Designing a minibinder for a Chromobacterium DUF1902 domain-containing protein

Target sequence: MKPFSVHAVRDAEAGVWVASSKDVRGLVAEASTREELVAKLKVRIPELLELNDQPLPEGEIRFRLKWEEVSTEVICD

Starting binder, 76 residues: MVYYIIRTSDGDEYTLQVDSDLNILKAFFNGSELPLDYDESWRDGNYSVARFYDRDYDRWITFFLSKSGKSALFVE

The two are predicted to dock like this:
Amino acid sequence: MKPFSVHAVRDAEAGVWVASSKDVRGLVAEASTREELVAKLKVRIPELLELNDQPLPEGEIRFRLKWEEVSTEVICD
Amino acid sequence: MVYYIIRTSDGDEYTLQVDSDLNILKAFFNGSELPLDYDESWRDGNYSVARFYDRDYDRWITFFLSKSGKSALFVE
């Protein structure tokens, strides 16, 4: 079964990872460490799949994290 | 008016035109304006969060603007 795709983006200024998923509607999670984020996703993904009436996989729920760091530039006019 | 330029690891560039209340007025992908349909916004910790439907790429995009004004992120 194909794992759920999760996109985690680093906010270096705030010191957190922020995650969402195109496969899990409404998923938003943040955590200061990768390990903490994974722990939150393990809880929140099944909850959202059920709330969204999305198919729950039999057995373990698998997700694949893409970890990305982006840069932000701010321009005030 | 504040502009946030988000450069992704793939070399793409998103530019957000943001007012003083952290409302996203326009978004651009590599210089081209995205036709975004507003869905909802909320606060989540230190972020002002806004979700849109992107008609060009047929996807949902969520932007996070830090309350400090120093960072912007997007996830889809």

All structures and binding effects described here are computed predictions, not experimental measurements.

1. What happens to binding when S71L and V75I are made in the starting binder? Prediction: It likely goes down, so the start remains the template, meaning the best design so far. Binder S71 hydrogen-bonds to target D11, and binder V75 rests against target V9 and S20. The mutant cannot be placed reliably. Leucine cannot make that hydrogen bond and isoleucine adds bulk, so either could be responsible.

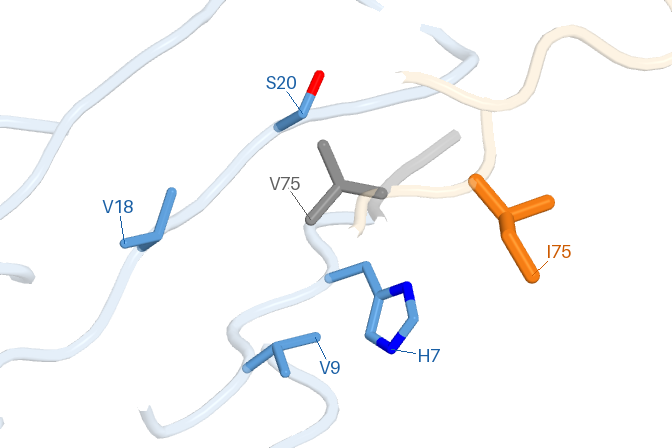
V75I overlaid on the template's pose near target H7, V9, V18 and S20, with the old side chain gray, the new one orange and target residues blue. These views use one predicted model apiece and draw its polar contacts as dashes; the text follows the consensus of the predictions, so the two can differ.

2. Does K70L compromise recognition of the target? Prediction: Yes, recognition suffers. Binder K70 lies in a loop against target E13, and the mutant has no dependable pose. A positive side chain probably suits this acidic neighbor better than a hydrophobic one.

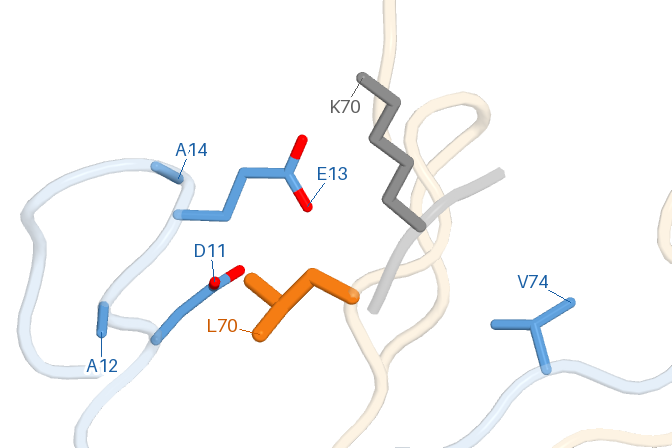
K70L overlaid on the template's pose near target D11, E13 and A14.

3. How does the I5D, S68R mutant compare with the template in affinity? Prediction: It falls short, and its placement is uncertain. Binder I5, in the first strand, pairs backbones with target E73 and leans against it, whereas binder S68 only grazes target E13. Aspartate is a poor strand former and might repel that glutamate, though the two mutations are not separated.

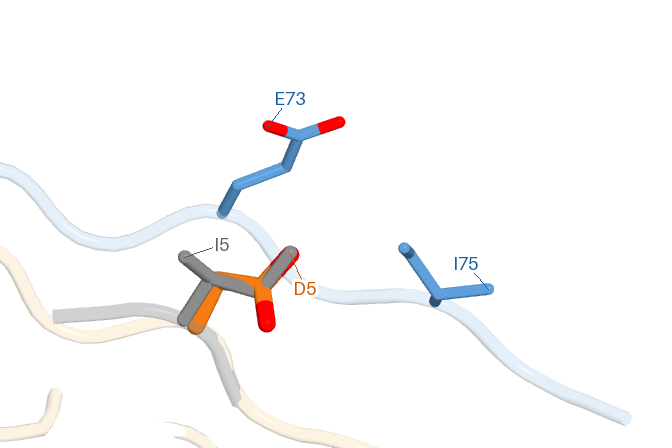
I5D overlaid on the template's pose beside target E73 and I75.

4. What happens to binding in the V75T mutant? Prediction: It likely goes up, and this becomes the template. Threonine, in the binder's last strand, keeps valine's contact with target V9, reaches target H7 and hydrogen-bonds to target S20. A valine-like shape with a hydroxyl seems to suit this partly polar patch, even though binder R7 loses its salt bridge to target E73.

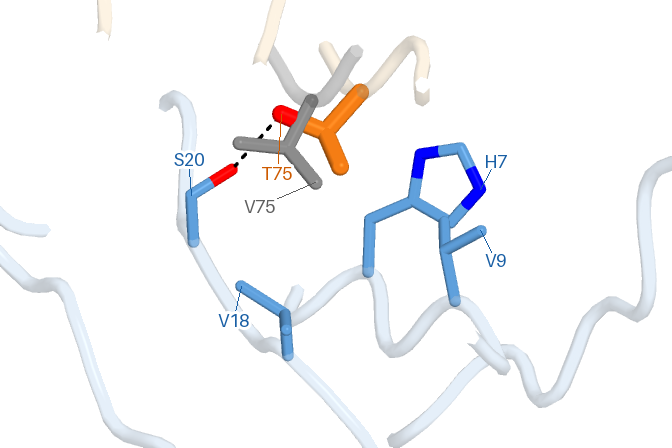
V75T with target H7, V9, V18 and S20.

5. Does A72G compromise recognition? Prediction: Yes, severely, and no clear pose emerges. The backbone of binder A72 hydrogen-bonds to target T72. Glycine could still form that bond, but its flexibility may loosen the last strand.

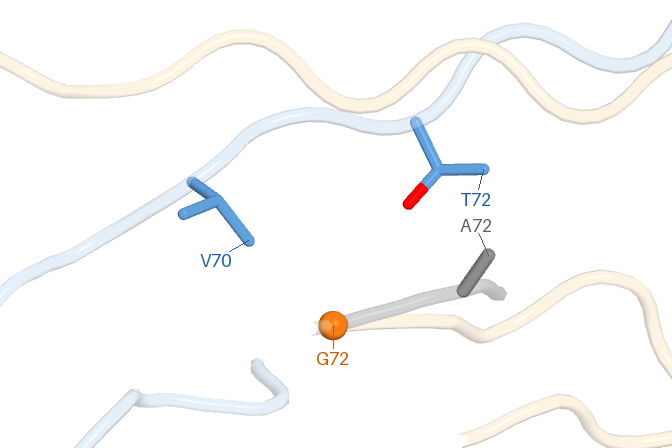
A72G overlaid on the template's pose near target V70 and T72.

6. How does the D44M, G69F mutant compare in affinity? Prediction: It falls far short and cannot be positioned reliably. Binder D44 sits near the like charge of target E30, and binder G69 brushes target V74. Removing a repulsion might be expected to help, so the contacts do not explain the loss. Phenylalanine may strain the loop, but neither mutation is tested alone.

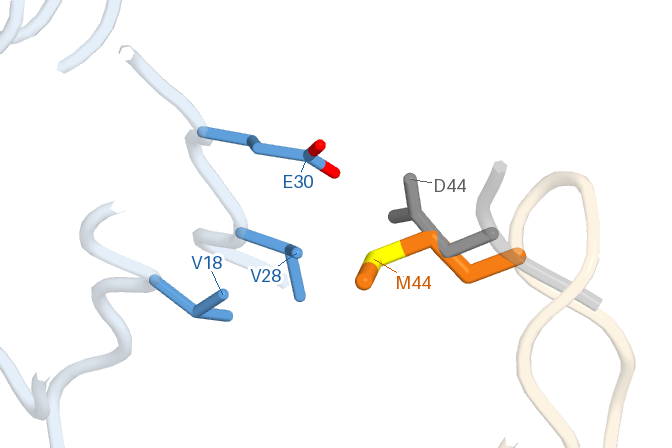
D44M overlaid on the template's pose near target V18, V28 and E30.

7. What happens to binding with K70E and S71L? Prediction: It likely drops sharply, leaving the pose uncertain. In the template, binder K70 forms a salt bridge with target E13, and binder S71 hydrogen-bonds to target D11. The mutant offers these acids a like charge and a hydrophobic group instead, and both changes plausibly hurt.

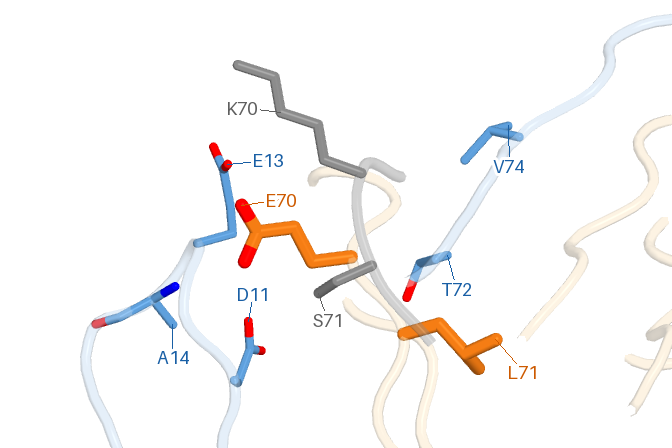
K70E and S71L overlaid on the template's pose near target D11, E13 and A14.

8. Does W42F compromise recognition? Prediction: No, recognition is about the same, and the template stays. In the binder's fourth strand, tryptophan only skims target V28, while phenylalanine settles against it. Either aromatic ring appears acceptable.

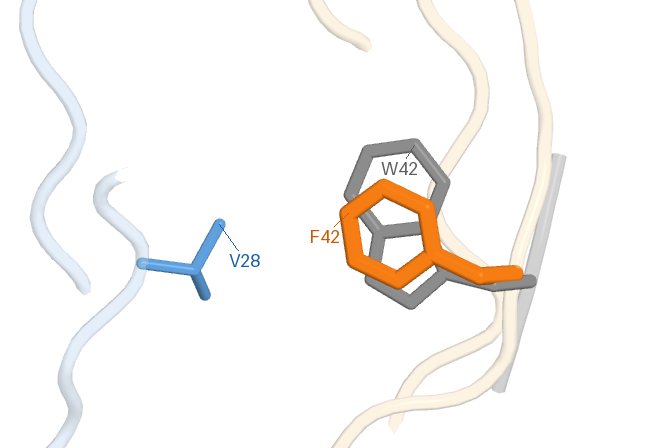
W42F beside target V28.

9. How does the S9T, N46R mutant compare in affinity? Prediction: It outperforms the template and replaces it. Binder N46 has no lasting target contact, but arginine reaches from this loop to target A14 and forms a salt bridge with target E30. Binder T9 gives up serine's hydrogen bonds to target E68 and only brushes target E69, while binder R7 regains its bridge to target E73. The new charge pair is a plausible cause, though it is not isolated.

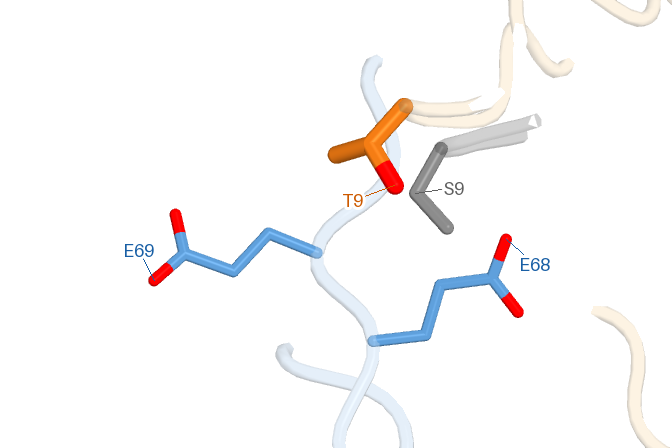
S9T near target E68 and E69.

10. What happens to binding with Y14W and F74M? Prediction: It likely rises, and both mutations join the template. Binder position 14 has no steady target contact before or after, and position 74 stays in slight contact with target H7 and V9. Binder T9 now hydrogen-bonds to target E68, so the effect may be indirect; the mutated residues' own contacts do not explain it.

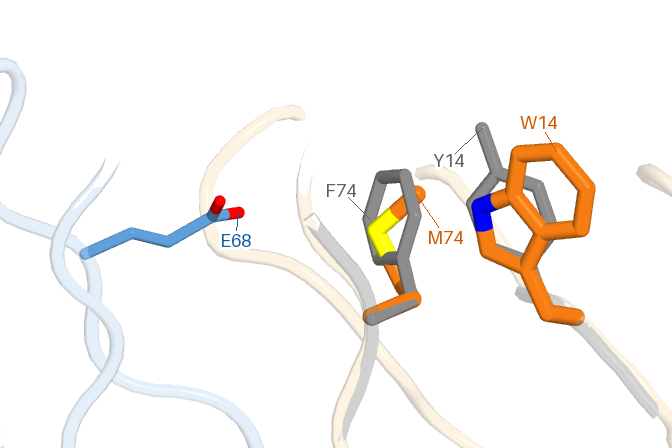
F74M and Y14W, shown with target E68.

11. Does W42F compromise recognition in this newer template? Prediction: No, it is essentially unaffected, and the tryptophan is kept. Phenylalanine turns a slight touch on target V28 into fuller contact with target G26 and V28. Binder D39 and E40 gain salt bridges to target R25, while binder T9 lets go of target E68. These changes may offset each other.

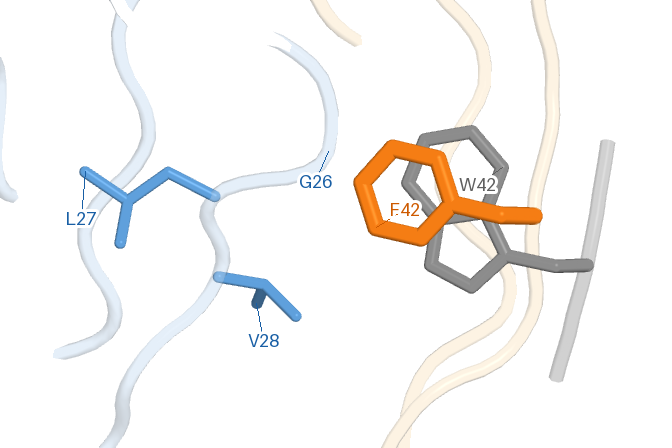
W42F with target G26, L27 and V28.

12. How does the R7L mutant compare in affinity? Prediction: It falls far below the template, with no trustworthy pose. Binder R7 pairs backbones with target S71 and forms a salt bridge with target E73. Leucine cannot supply the charge, although the V75T mutant loses that bridge and still improves, so more may be involved.

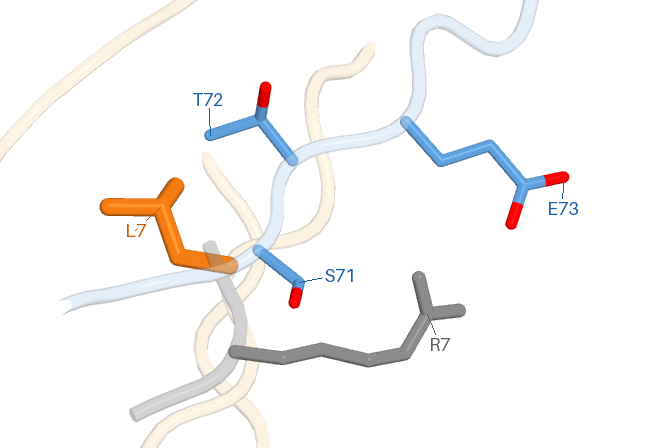
R7L near target S71, T72 and E73.

13. What happens to binding in the L73Y mutant? Prediction: It likely falls steeply. Binder L73, in the last strand, nestles against target V9, D11 and V18. Tyrosine trades target V18 for V70 and hydrogen-bonds to target D11, while binder S71 loses its own bond to that aspartate. The larger ring probably disrupts a good fit, which a new hydrogen bond does not repay.

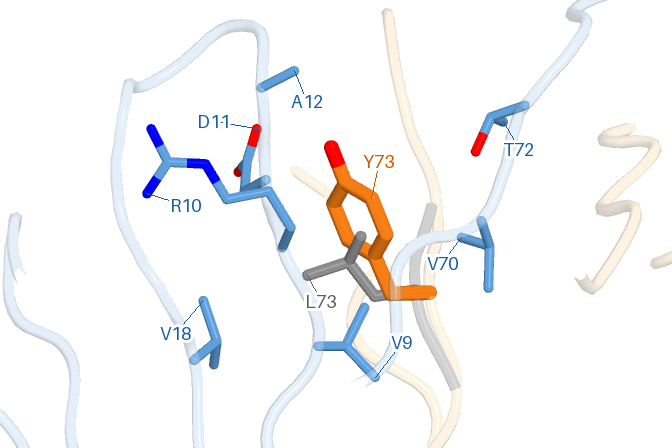
L73Y among target V9, D11, V18 and V70.

14. Does R7V compromise recognition? Prediction: Yes, heavily, and the pose is again unresolved. Valine generally favors strands, but it cannot reproduce the salt bridge from binder R7 to target E73. Together with R7L, this suggests a preference for a long, positive side chain over a hydrophobic one.

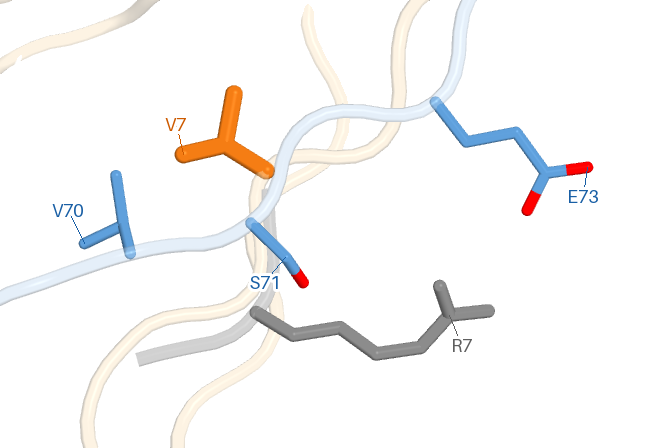
R7V overlaid on the template's pose near target V70, S71 and E73.

15. How does the F64I mutant compare in affinity? Prediction: It surpasses the template and takes its place. In the binder's sixth strand, phenylalanine contacts target V18 and V28, and isoleucine keeps only V18. Binder W42 now lies against target G26 and hydrogen-bonds to its backbone, and binder I5 meets target I75, though binder T9 releases target E68. The smaller side chain may let the surfaces settle together.

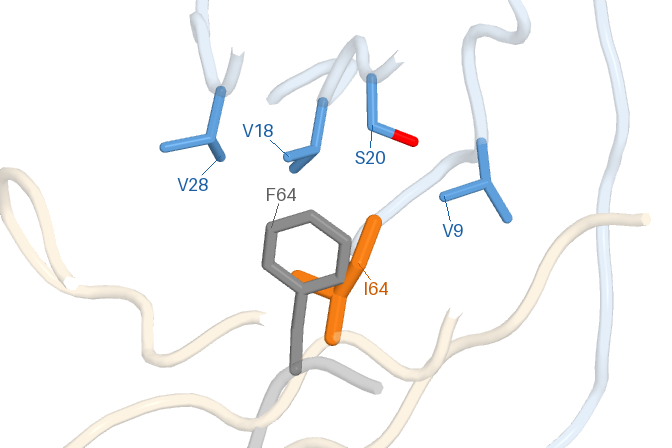
F64I with target V9, V18, S20 and V28.

16. What happens to binding with M74P and T75I? Prediction: It likely goes down. Binder position 74 remains marginal, still grazing target V9, and isoleucine at 75 adds target S20 to threonine's contacts with H7 and V9. However, binder I5 loses target I75, and binder W42 loses target L27. Proline may distort the strand, and isoleucine lacks the hydroxyl; either could matter.

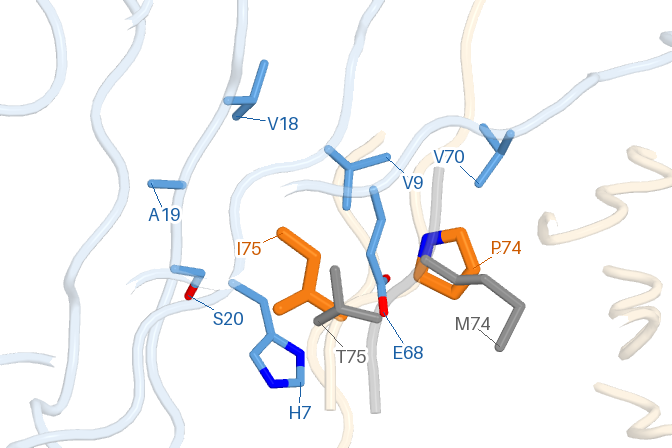
T75I and M74P near target H7, V9, S20 and E68.

17. Do I6T and E76G compromise recognition? Prediction: Yes, recognition weakens. Binder I6 sits against target V70, which threonine only skims. Binder E76 makes a backbone hydrogen bond to target H7, which fades to a slight touch with glycine. Lost hydrophobic contact and a looser chain end may both contribute.

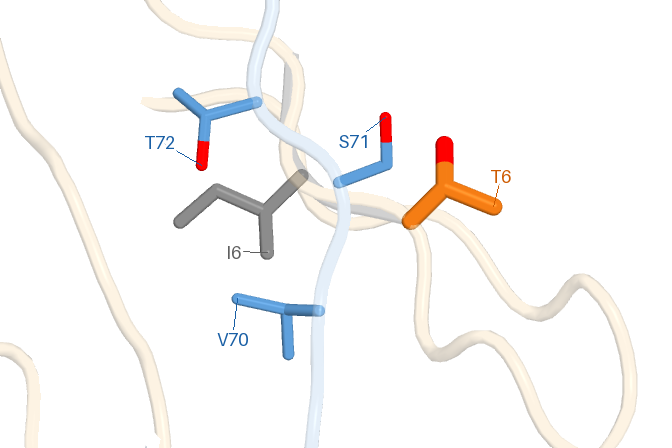
I6T near target V70, S71 and T72.

18. How does the R51L, M74V mutant compare in affinity? Prediction: It matches the template closely and is not carried forward. Leucine removes the like charge of binder R51 near target R25 and contacts target K22. Valine at binder position 74, like methionine, only brushes target V9, E68 and V70. The repulsion may be minor, or the mutations may cancel out.

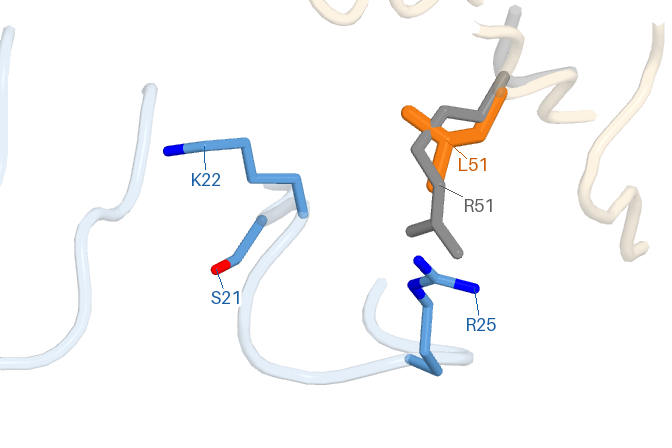
R51L near target S21, K22 and R25.

19. What happens to binding in the W42R mutant? Prediction: It likely drops a long way. Binder W42 covers target G26, L27 and V28 and hydrogen-bonds to the backbone there, whereas arginine only grazes G26 and V28. Despite new contacts elsewhere, binder M1 also loses its backbone pairing with target D77. Since phenylalanine is tolerated in earlier templates, an uncharged aromatic face probably matters more than the hydrogen bonds.

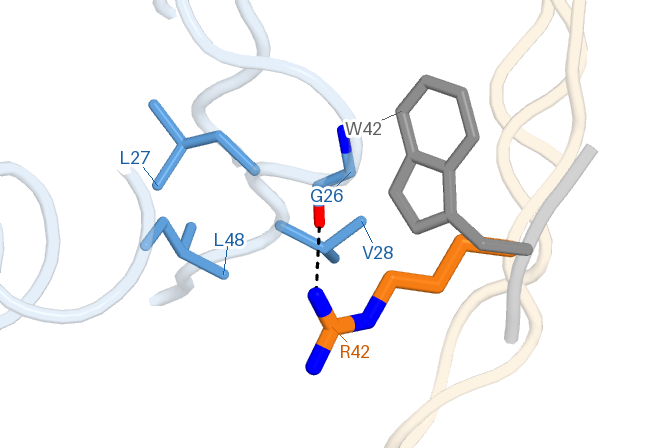
W42R near target G26, L27 and V28.

The best design is mutant 15, which carries S9T, Y14W, N46R, F64I, F74M and V75T. It is predicted to bind far better than the start, with a confidently modelled interface.

Final sequence: MVYYIIRTTDGDEWTLQVDSDLNILKAFFNGSELPLDYDESWRDGRYSVARFYDRDYDRWITFILSKSGKSALMTE

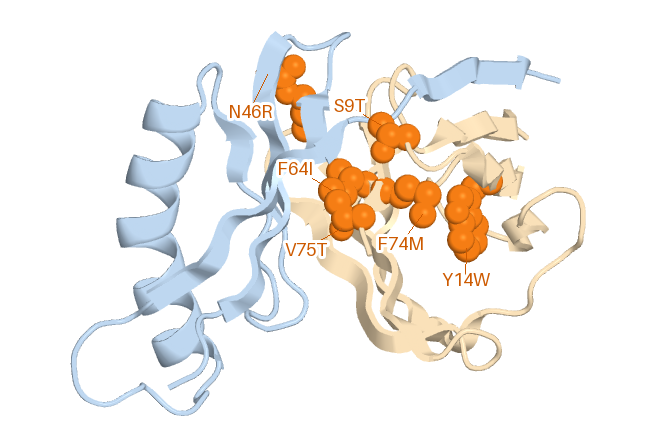
The final complex, with the target pale blue, the binder pale orange and side chains that differ from the start as orange spheres.

What does this target want from a binder? The predictions favor a first strand, binder M1 to R7, paired with the target's C-terminal stretch from S71 to D77, with arginine at position 7 facing target E73. They also favor moderately sized side chains over target H7, V9 and V18: leucine at binder position 73, isoleucine at 64 and threonine at 75. Binder position 42 suits an aromatic ring beside target G26 to V28, and position 70 suits lysine beside target E13. With less certainty, since they are changed only in pairs, the predictions support isoleucines at binder positions 5 and 6, serine at 71 for target D11, and arginine at 46 for target E30.

The predictions disfavor leucine or valine at binder position 7, leucine at 70, glycine at 72, tyrosine at 73 and arginine at 42. Adding a hydrogen bond or removing a like charge does not by itself ensure better predicted binding.